The target was a bacterial RiboL-PSP-HEPN domain-containing protein.

Target sequence: MKTLERRFEAAMRSPTPEEAVYFSKLATLEYCGWIEENFDMIVRRLVKPKLKTPDYKNMLETRIIGNNFGFDYKKNFRPMLTSAVGIKNMETIEIYLKSSGQFEIFVSELESIKQHRDNAAHTWIDGPTKTYPSPSVILSKFNTLFPIVKQIYAEVRRL

Starting minibinder sequence: DDIKEYMYTEAATIYFALHLVDPELADEFAEDFRSFRAEHGDDPSPRAMRKFFKEKLPEVRERLSDSNSPLVPFVLRQIERFLRFLRAQ

Structure prediction before any mutation:
């Protein structure tokens, strides 16, 4: 996120309204990529140091992480994390998120960003662009989600 | 589904970044993809999409090498990342 903002500021000091929208869509897509990377990193950091054989390290990277495309909680993140930590540990994590009040916020933010990602990913070929959130709105969404991702990682580490 | 959404996302990333560097090339890329989709009933298979991007992205990369924009390295990295994914399939 920081690198993209810096490049935008350097290259686009006086963007046209159209260029500003394109940059906002790019920022949204990069933010979604960051979410997926962090989900992968949570799984990787928890499991890979505990694995002893190259075959199982490869299985983690190819079958568990590499086969998972997206950041939907039920479809993508929960199954991936469950594959890595086991269903009992996953239940413990989910109970914690629900009891702390973070679960609904987490799932809601993922769904909201997914809607914006879908808009950006499909509008480049479908004609006129509808109104799109500014880069500052995207940054605000990042600031809401980031603490929750950090807390999930902290809770998973205690297992 | 998820694989197609990933390819749409990567293509869109390249398009928006490319449009900030070379709008004419970006529009050509978008028009080529639009035509490809039309040939496939606007619902191309993941295999057809992989083939399209494996052929098109090297062409975009070659034409982009003449630009001096500070965003060119970012666009090239996105192209290489997508091509690496496509080759692994």
């Amino acid at each position: 996120m920081k690198t993209l903002e810096r490049r935008f500021e350097a290259a686009m000091r006086s963007p046209t309204p159209e260029e500003a929208v394109y940059f906002s869509k790019l920022a949204t897509l990069e933010y979604c990529g960051w979410i997926e990377e962090n989900f992968d990193m949570i799984v990787r950091r928890l499991v890979k140091p505990k694995l002893k054989t190259p075959d199982y390290k490869n299985m983690l990277e190819t079958r568990i992480i590499g086969n998972n495309f997206g950041f939907d909680y039920k479809k993508n993140f929960r199954p991936m994390l469950t594959s890595a930590v086991g269903i009992k540990n996953m239940e413990t994590i989910e109970i914690y998120l629900k009891s702390s009040g973070q679960f609904e916020i987490f799932v809601s933010e993922l769904e909201s960003i997914k809607q914006h990602r879908d808009n950006a990913a499909h509008t480049w070929i479908d004609g006129p662009t509808k109104t799109y959130p500014s880069p500052s709105v995207i940054l605000s969404k990042f600031n809401t989600l980031f603490p929750i991702v950090k807390q999930i990682y902290a809770e998973v580490r205690r297992l | 589904d998820d694989i197609k959404e990933y390819m749409y996302t990567e293509a869109a990333t390249i398009y928006f970044a490319l449009h900030l560097v070379d709008p004419e090339l970006a529009d050509e890329f978008a028009e080529d993809f639009r035509s490809f989709r039309a040939e496939h009933g606007d619902d191309p298979s993941p295999r057809a999409m992989r083939k399209f991007f494996k052929e098109k992205l090297p062409e975009v990369r070659e034409r982009l090498s003449d630009s001096n924009s500070p965003l060119v390295p970012f666009v090239l990295r996105q192209i290489e990342r997508f091509l690496r994914f496509l080759r692994a399939q």

All structures and binding effects described here were computed, and none was measured.

The first variant put methionine in place of the binder's Ala30, and it scored below the starting design. Ala30, in the second helix, had rested against the target's Trp124, a loop residue. With methionine, the model could not place the binder reliably. One reading is that there was room beside the tryptophan ring for a methyl group but little more.

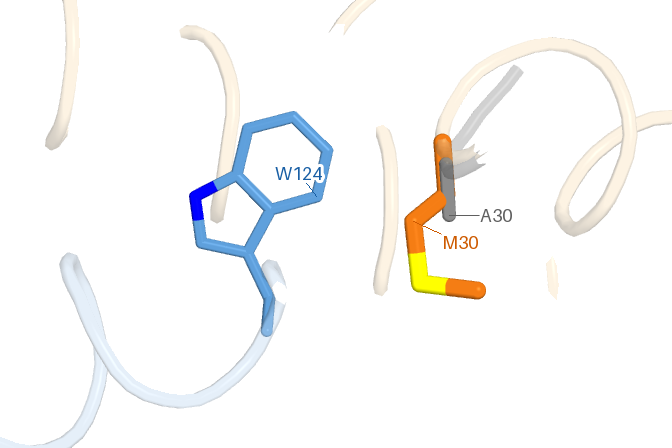
Methionine in place of binder Ala30 near target Trp124, with the old side chain gray, the new one orange and target residues blue. Here and below, any dashes link polar atoms that lie close in one sampled model; some don't hold up in repeat predictions, and the text doesn't count them.

With glutamate in place of Ala12, in the binder's first helix, predicted affinity was lower. The alanine had fitted against the target's Ala121 and Trp124, and the variant had no dependable bound arrangement. A carboxylate is costly to strip of water, so a snug, nonpolar spot probably suited it poorly.

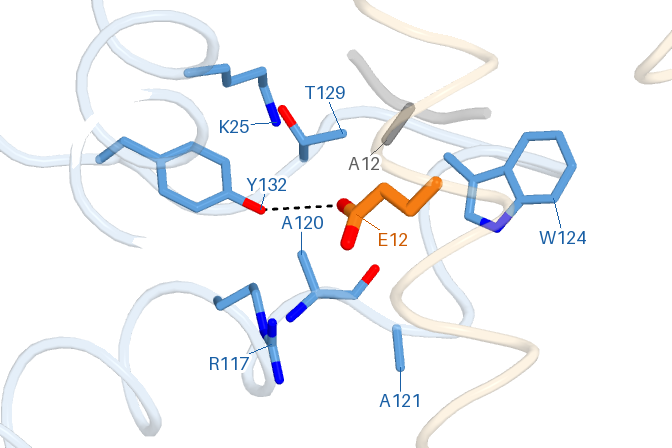
Glutamate in place of binder Ala12, with target residues including Ala121 and Trp124.

Asparagine in place of the binder's Ile3, together with leucine in place of its Phe74, was predicted to be deleterious. Ile3 had touched the target's Phe69, while Phe74, in the fourth helix, had lain against the target's Arg7, Leu26 and Glu30. The docking became uncertain. Both changes reduced nonpolar surface, and either could have been responsible.

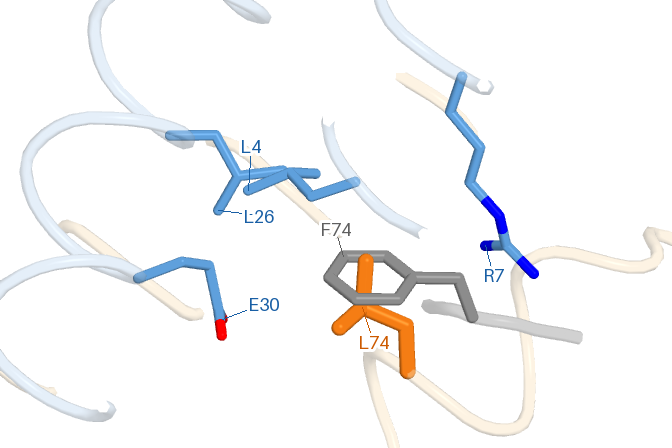
Leucine in place of binder Phe74, with target Leu4, Arg7, Leu26 and Glu30.

Phenylalanine in place of the binder's Tyr15 improved the modelled interface, and this variant became the current lead. The tyrosine had packed against the target's Trp124; phenylalanine kept that contact and also met the target's Tyr22. Shedding the hydroxyl may have let the first-helix ring settle more closely between these aromatic neighbours.

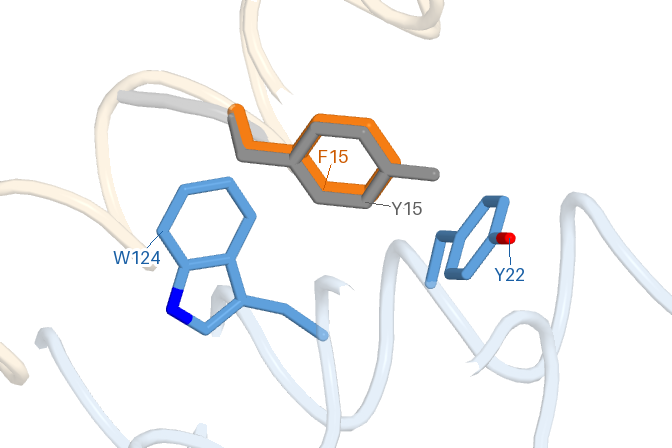
Phenylalanine in place of binder Tyr15, with target Tyr22 and Trp124.

A variant with phenylalanine in place of the binder's Leu20 scored above the current lead and replaced it. In the preceding model, this first-helix leucine had touched the target's Met12 and Phe23. The ring retained both and extended to the target's Phe8, Ala11, Glu19 and Tyr22, suggesting that leucine had underfilled a broad, largely hydrophobic hollow. The binder's fourth helix gained too: Leu71 and Phe74 both reached the target's Phe8, and Phe74 also met its Leu4.

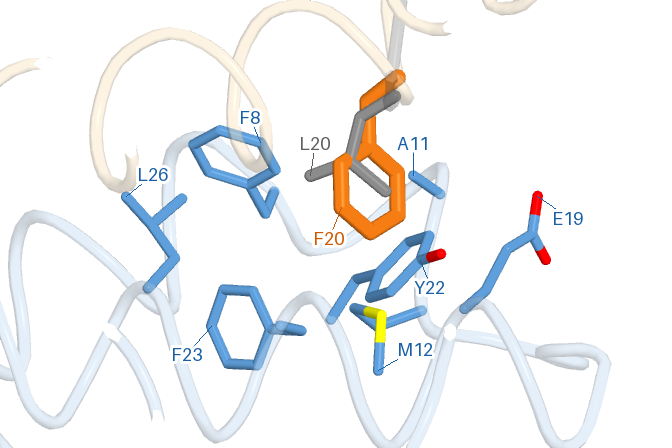
Phenylalanine in place of binder Leu20, with target residues including Phe8, Ala11, Met12, Glu19, Tyr22 and Phe23.

Leucine in place of the binder's Phe74, this time alone, made predicted affinity much lower. The ring had spanned the target's Leu4, Arg7, Phe8 and Leu26, but leucine only grazed the first three, and the binder's Phe20 lost the target's Ala11. New contacts from binder Thr13 to target Leu29 and from binder Gln78 to target Glu30 did not compensate. Being hydrophobic was apparently insufficient here without the reach of a ring.

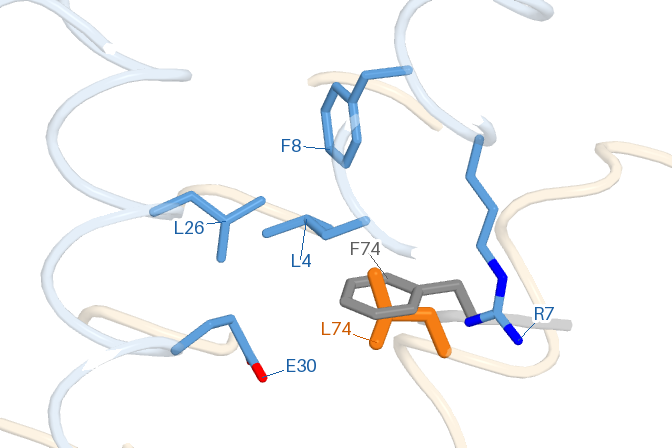
Leucine in place of binder Phe74, with target Leu4, Arg7, Phe8, Leu26 and Glu30.

The binder was far less likely to bind, by the model, with aspartate in place of Ala12 and histidine in place of Phe20. No convincing complex emerged. Aspartate brought charge to the spot beside the target's Ala121 and Trp124, as glutamate had, while histidine offered a smaller, more polar ring to the hollow around the target's Phe8, Met12 and Phe23. Both were plausible liabilities, and their shares could not be separated.

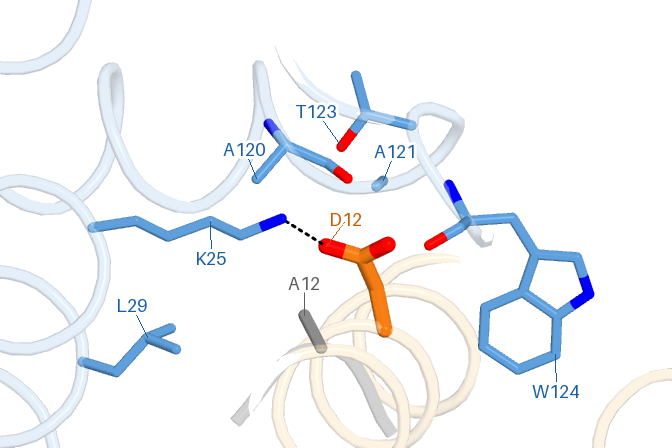
Aspartate in place of binder Ala12, with target residues including Ala120, Ala121 and Trp124.

Isoleucine in place of Thr9 and threonine in place of Phe15, both in the binder's first helix, scored far below the current lead. Thr9 had only brushed the target's Leu29, Arg117 and Ala121, whereas Phe15 had packed against its Tyr22 and Trp124. The model no longer settled on a binding mode. Losing the ring might explain this, but so might crowding by isoleucine.

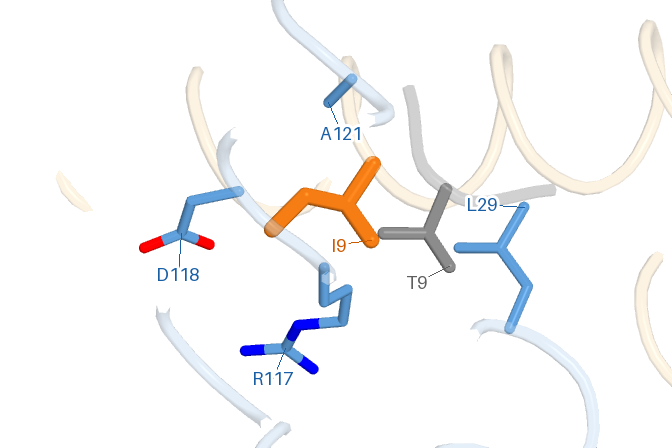
Isoleucine in place of binder Thr9, with target Leu29, Arg117, Asp118 and Ala121.

Lysine in place of the binder's Arg34 was predicted to be strongly deleterious. Like arginine, it lay against the target's Ile125 and hydrogen-bonded to that residue's backbone from the second helix. Elsewhere, the target's Ala11 merely traded the binder's Phe20 for its Leu71. These small shifts did not explain so large a drop.

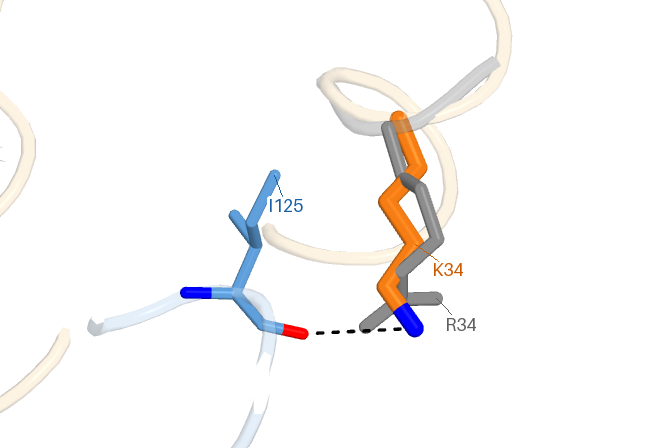
Lysine in place of binder Arg34, with target Ile125.

The modelled interface deteriorated with glutamate in place of the binder's Gln78. The neutral glutamine, in the fourth helix, had made only glancing contact with the target's Glu30. Glutamate has nearly the same shape but set a negative charge beside another, so repulsion was the likely cost.

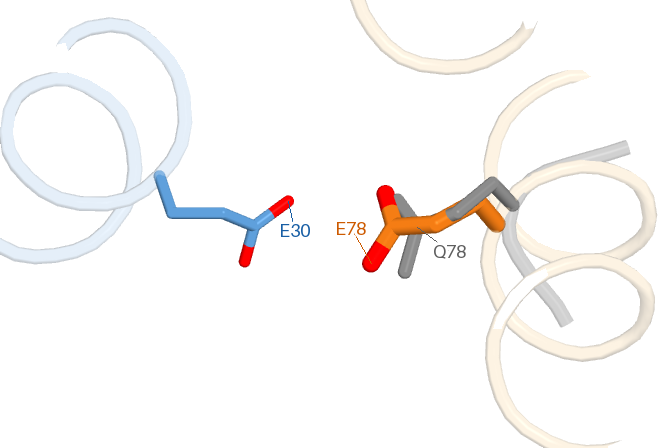
Glutamate in place of binder Gln78, with target Glu30.

Methionine in place of the binder's Ala11 gave a much lower predicted affinity. This first-helix position still touched the target's Trp124, but the binder's Phe29 and Phe33 both lost that tryptophan, and its Phe20 lost the target's Ala11. A new contact between binder Tyr8 and target Ile125 did not make up for this. The longer side chain seemed to disrupt the packing of its neighbours around Trp124.

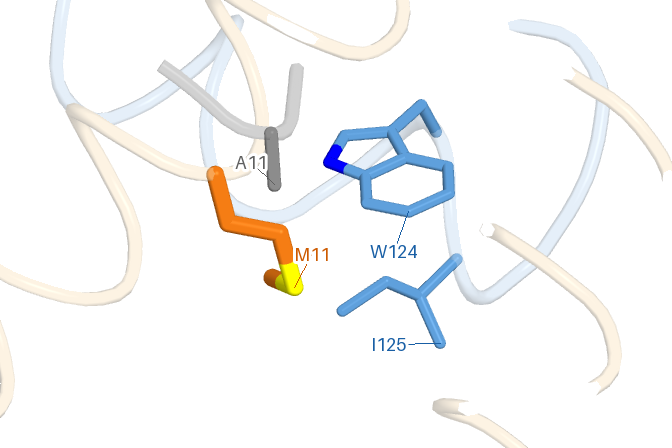
Methionine in place of binder Ala11, with target Trp124 and Ile125.

With leucine in place of the binder's Phe29, the variant scored far below the current lead. The second-helix phenylalanine had been another partner of the target's Trp124, and without it the binder's position became unreliable. The ring may have been needed to meet the tryptophan, to brace the binder's own helices, or both.

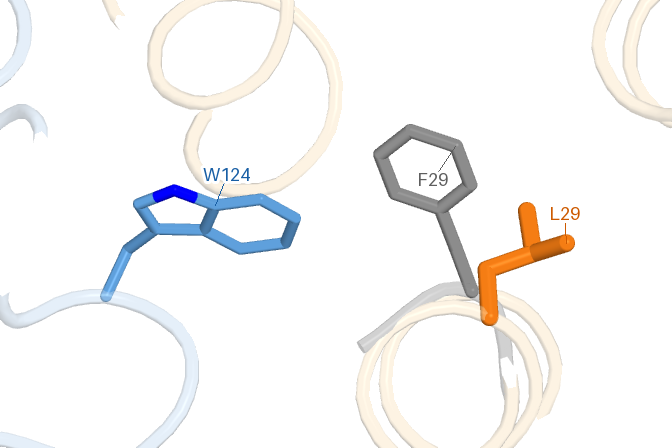
Leucine in place of binder Phe29, with the variant laid onto the earlier design's pose beside target Trp124.

Leucine in place of the binder's Arg81 left the design much less likely to bind, by the model. This fourth-helix arginine had only skimmed the target's Glu37, yet the variant could not be docked with confidence. So faint a contact explained little, though a positive charge may have helped near the target's acidic residues.

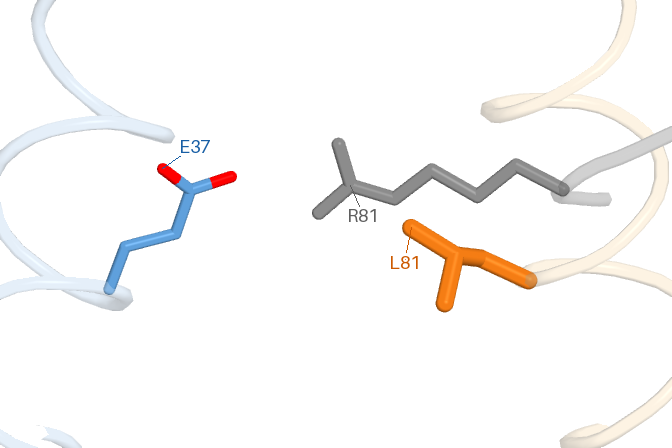
Leucine in place of binder Arg81, with target Glu37.

Tyrosine in place of the binder's His19, combined with lysine in place of its Arg34, raised predicted affinity and became the current lead. His19, in the first helix, had touched only the target's Tyr22. Tyrosine kept that contact, packed against the target's Glu18 and Glu19, and hydrogen-bonded to Glu18. Lys34 stayed on the target's Ile125 without the backbone hydrogen bond. Since lysine alone had scored far below the same lead, the comparison pointed to the tyrosine, whose longer reach and hydroxyl probably suited this acidic edge.

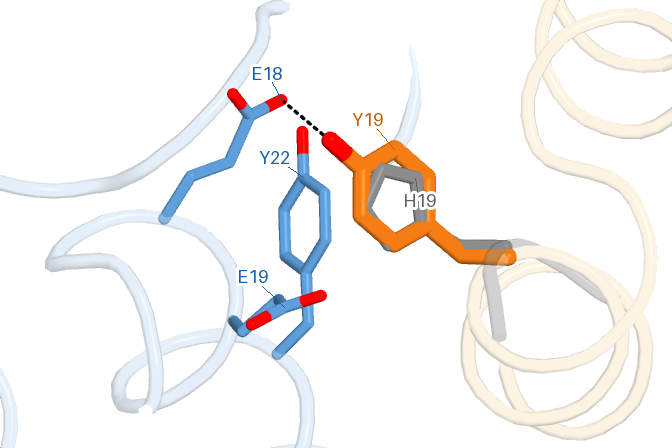
Tyrosine in place of binder His19, with target Glu18, Glu19 and Tyr22.

Asparagine in place of the binder's Tyr8 and tyrosine in place of its Phe16 were together predicted to be beneficial, and both were carried into the current lead. Tyr8 had leaned on the target's His122; asparagine instead hydrogen-bonded to the target's Trp124 and the backbone of its Ala121. Tyr16 preserved the ring's packing against the target's Tyr22, Lys25, Leu26, Leu29, Ala120 and Trp124, and added a hydrogen bond to the Ala120 backbone. Each first-helix change gave a polar group a partner, so neither could be credited alone.

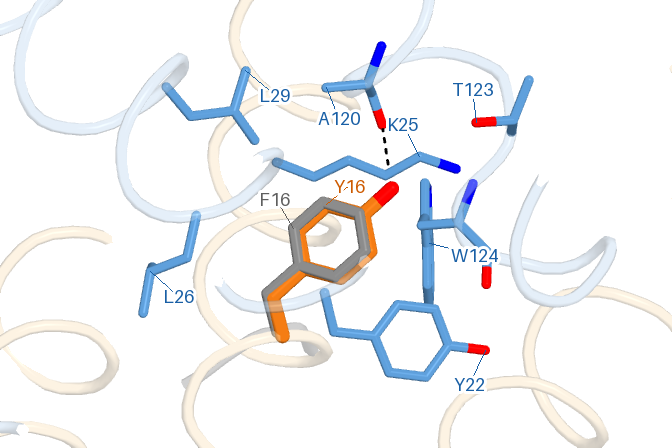
Tyrosine in place of binder Phe16, with target residues including Tyr22, Lys25, Leu26, Leu29, Ala120 and Trp124.

The modelled interface deteriorated sharply with methionine in place of the binder's Tyr16 and leucine in place of its Ala30. Methionine lost the target's Leu29 and Ala120, including the backbone hydrogen bond, while leucine touched the target's Trp124 and Ile125 just as alanine had. The binder's Ala17 and Phe74 lost the target's Leu26, and its Lys34 lost Ile125. Gains elsewhere, including a salt bridge from binder Asp2 to target Lys75, did not offset the decline. The missing ring and the extra bulk at position 30 could both have contributed.

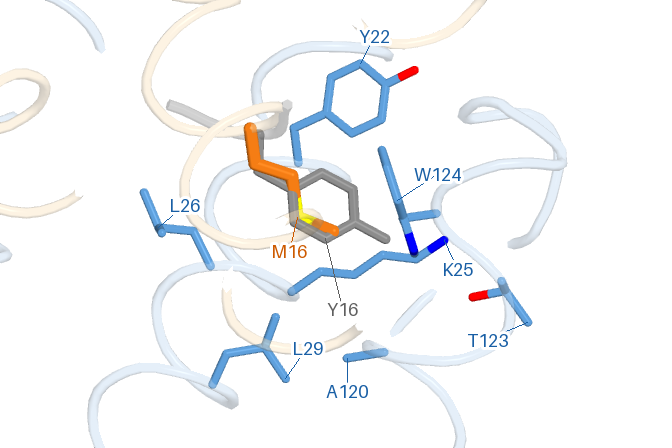
Methionine in place of binder Tyr16, with target residues including Tyr22, Leu26, Leu29, Ala120 and Trp124.

Phenylalanine in place of the binder's Leu71 scored below the current lead. From the fourth helix, leucine had packed against the target's Arg7 and Phe8, but the ring found no lasting partner. The binder's Phe74 also lost the target's Leu4 and Phe8, and its Phe20 lost the target's Ala11. A larger, more rigid side chain apparently fitted badly and loosened the surrounding patch.

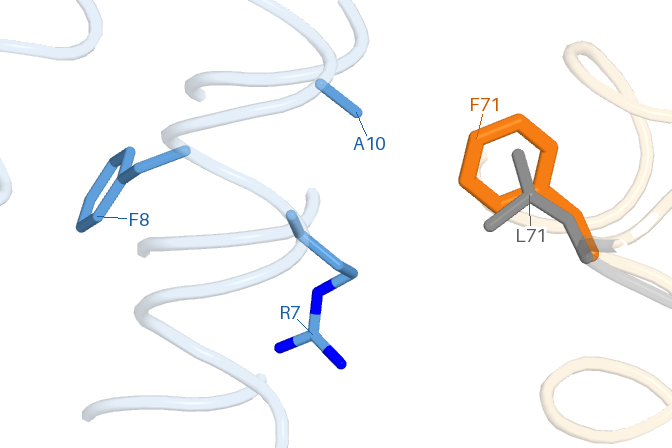
Phenylalanine in place of binder Leu71, with target Arg7, Phe8 and Ala10.

The best design overall therefore carried Asn8, Phe15, Tyr16, Tyr19, Phe20 and Lys34. It scored far above the starting design, and its interface was predicted with confidence.

Final minibinder sequence: DDIKEYMNTEAATIFYALYFVDPELADEFAEDFKSFRAEHGDDPSPRAMRKFFKEKLPEVRERLSDSNSPLVPFVLRQIERFLRFLRAQ

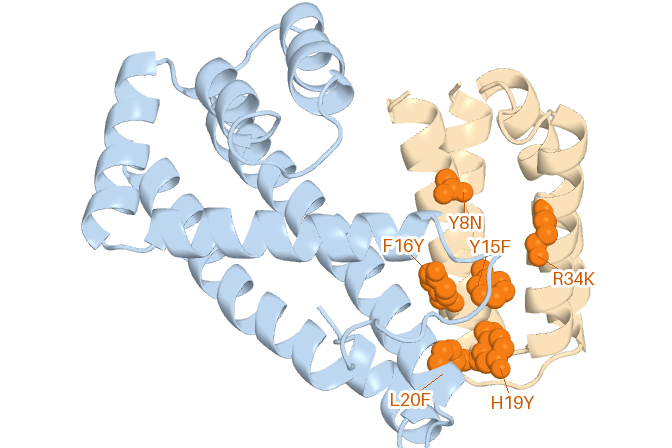
The whole final complex, with the target pale blue, the binder pale orange and side chains that differ from the start as orange spheres.

For this target, the predictions favored a close-fitting enclosure of its Trp124. Binder positions 11, 12 and 30 did best as alanine, with aromatic rings at 15, 16, 29 and 33 around them. Phenylalanine was preferred to tyrosine at 15. Tyr16 and Asn8, favored as a pair, added hydrogen bonds to the target's backbone at Ala120 and Ala121.

Along the target's helices, the predictions favored phenylalanine at binder position 20 to fill the hollow by Phe8, Met12 and Phe23, and phenylalanine at 74 to span Leu4, Arg7, Phe8 and Leu26, with leucine at 71 alongside. At the acidic edges, they favored tyrosine at binder position 19, near the target's Glu18 and Glu19, and arginine at 81, which formed a salt bridge with the target's Glu30 in the final model.

The modelled results argued against bulk or negative charge at the binder's alanines beside Trp124, leucine at 29, 74 or 81, a ring at 71, and an acid facing the target's Glu30. Lysine at binder position 34 was carried along with Tyr19 and was never predicted to help by itself.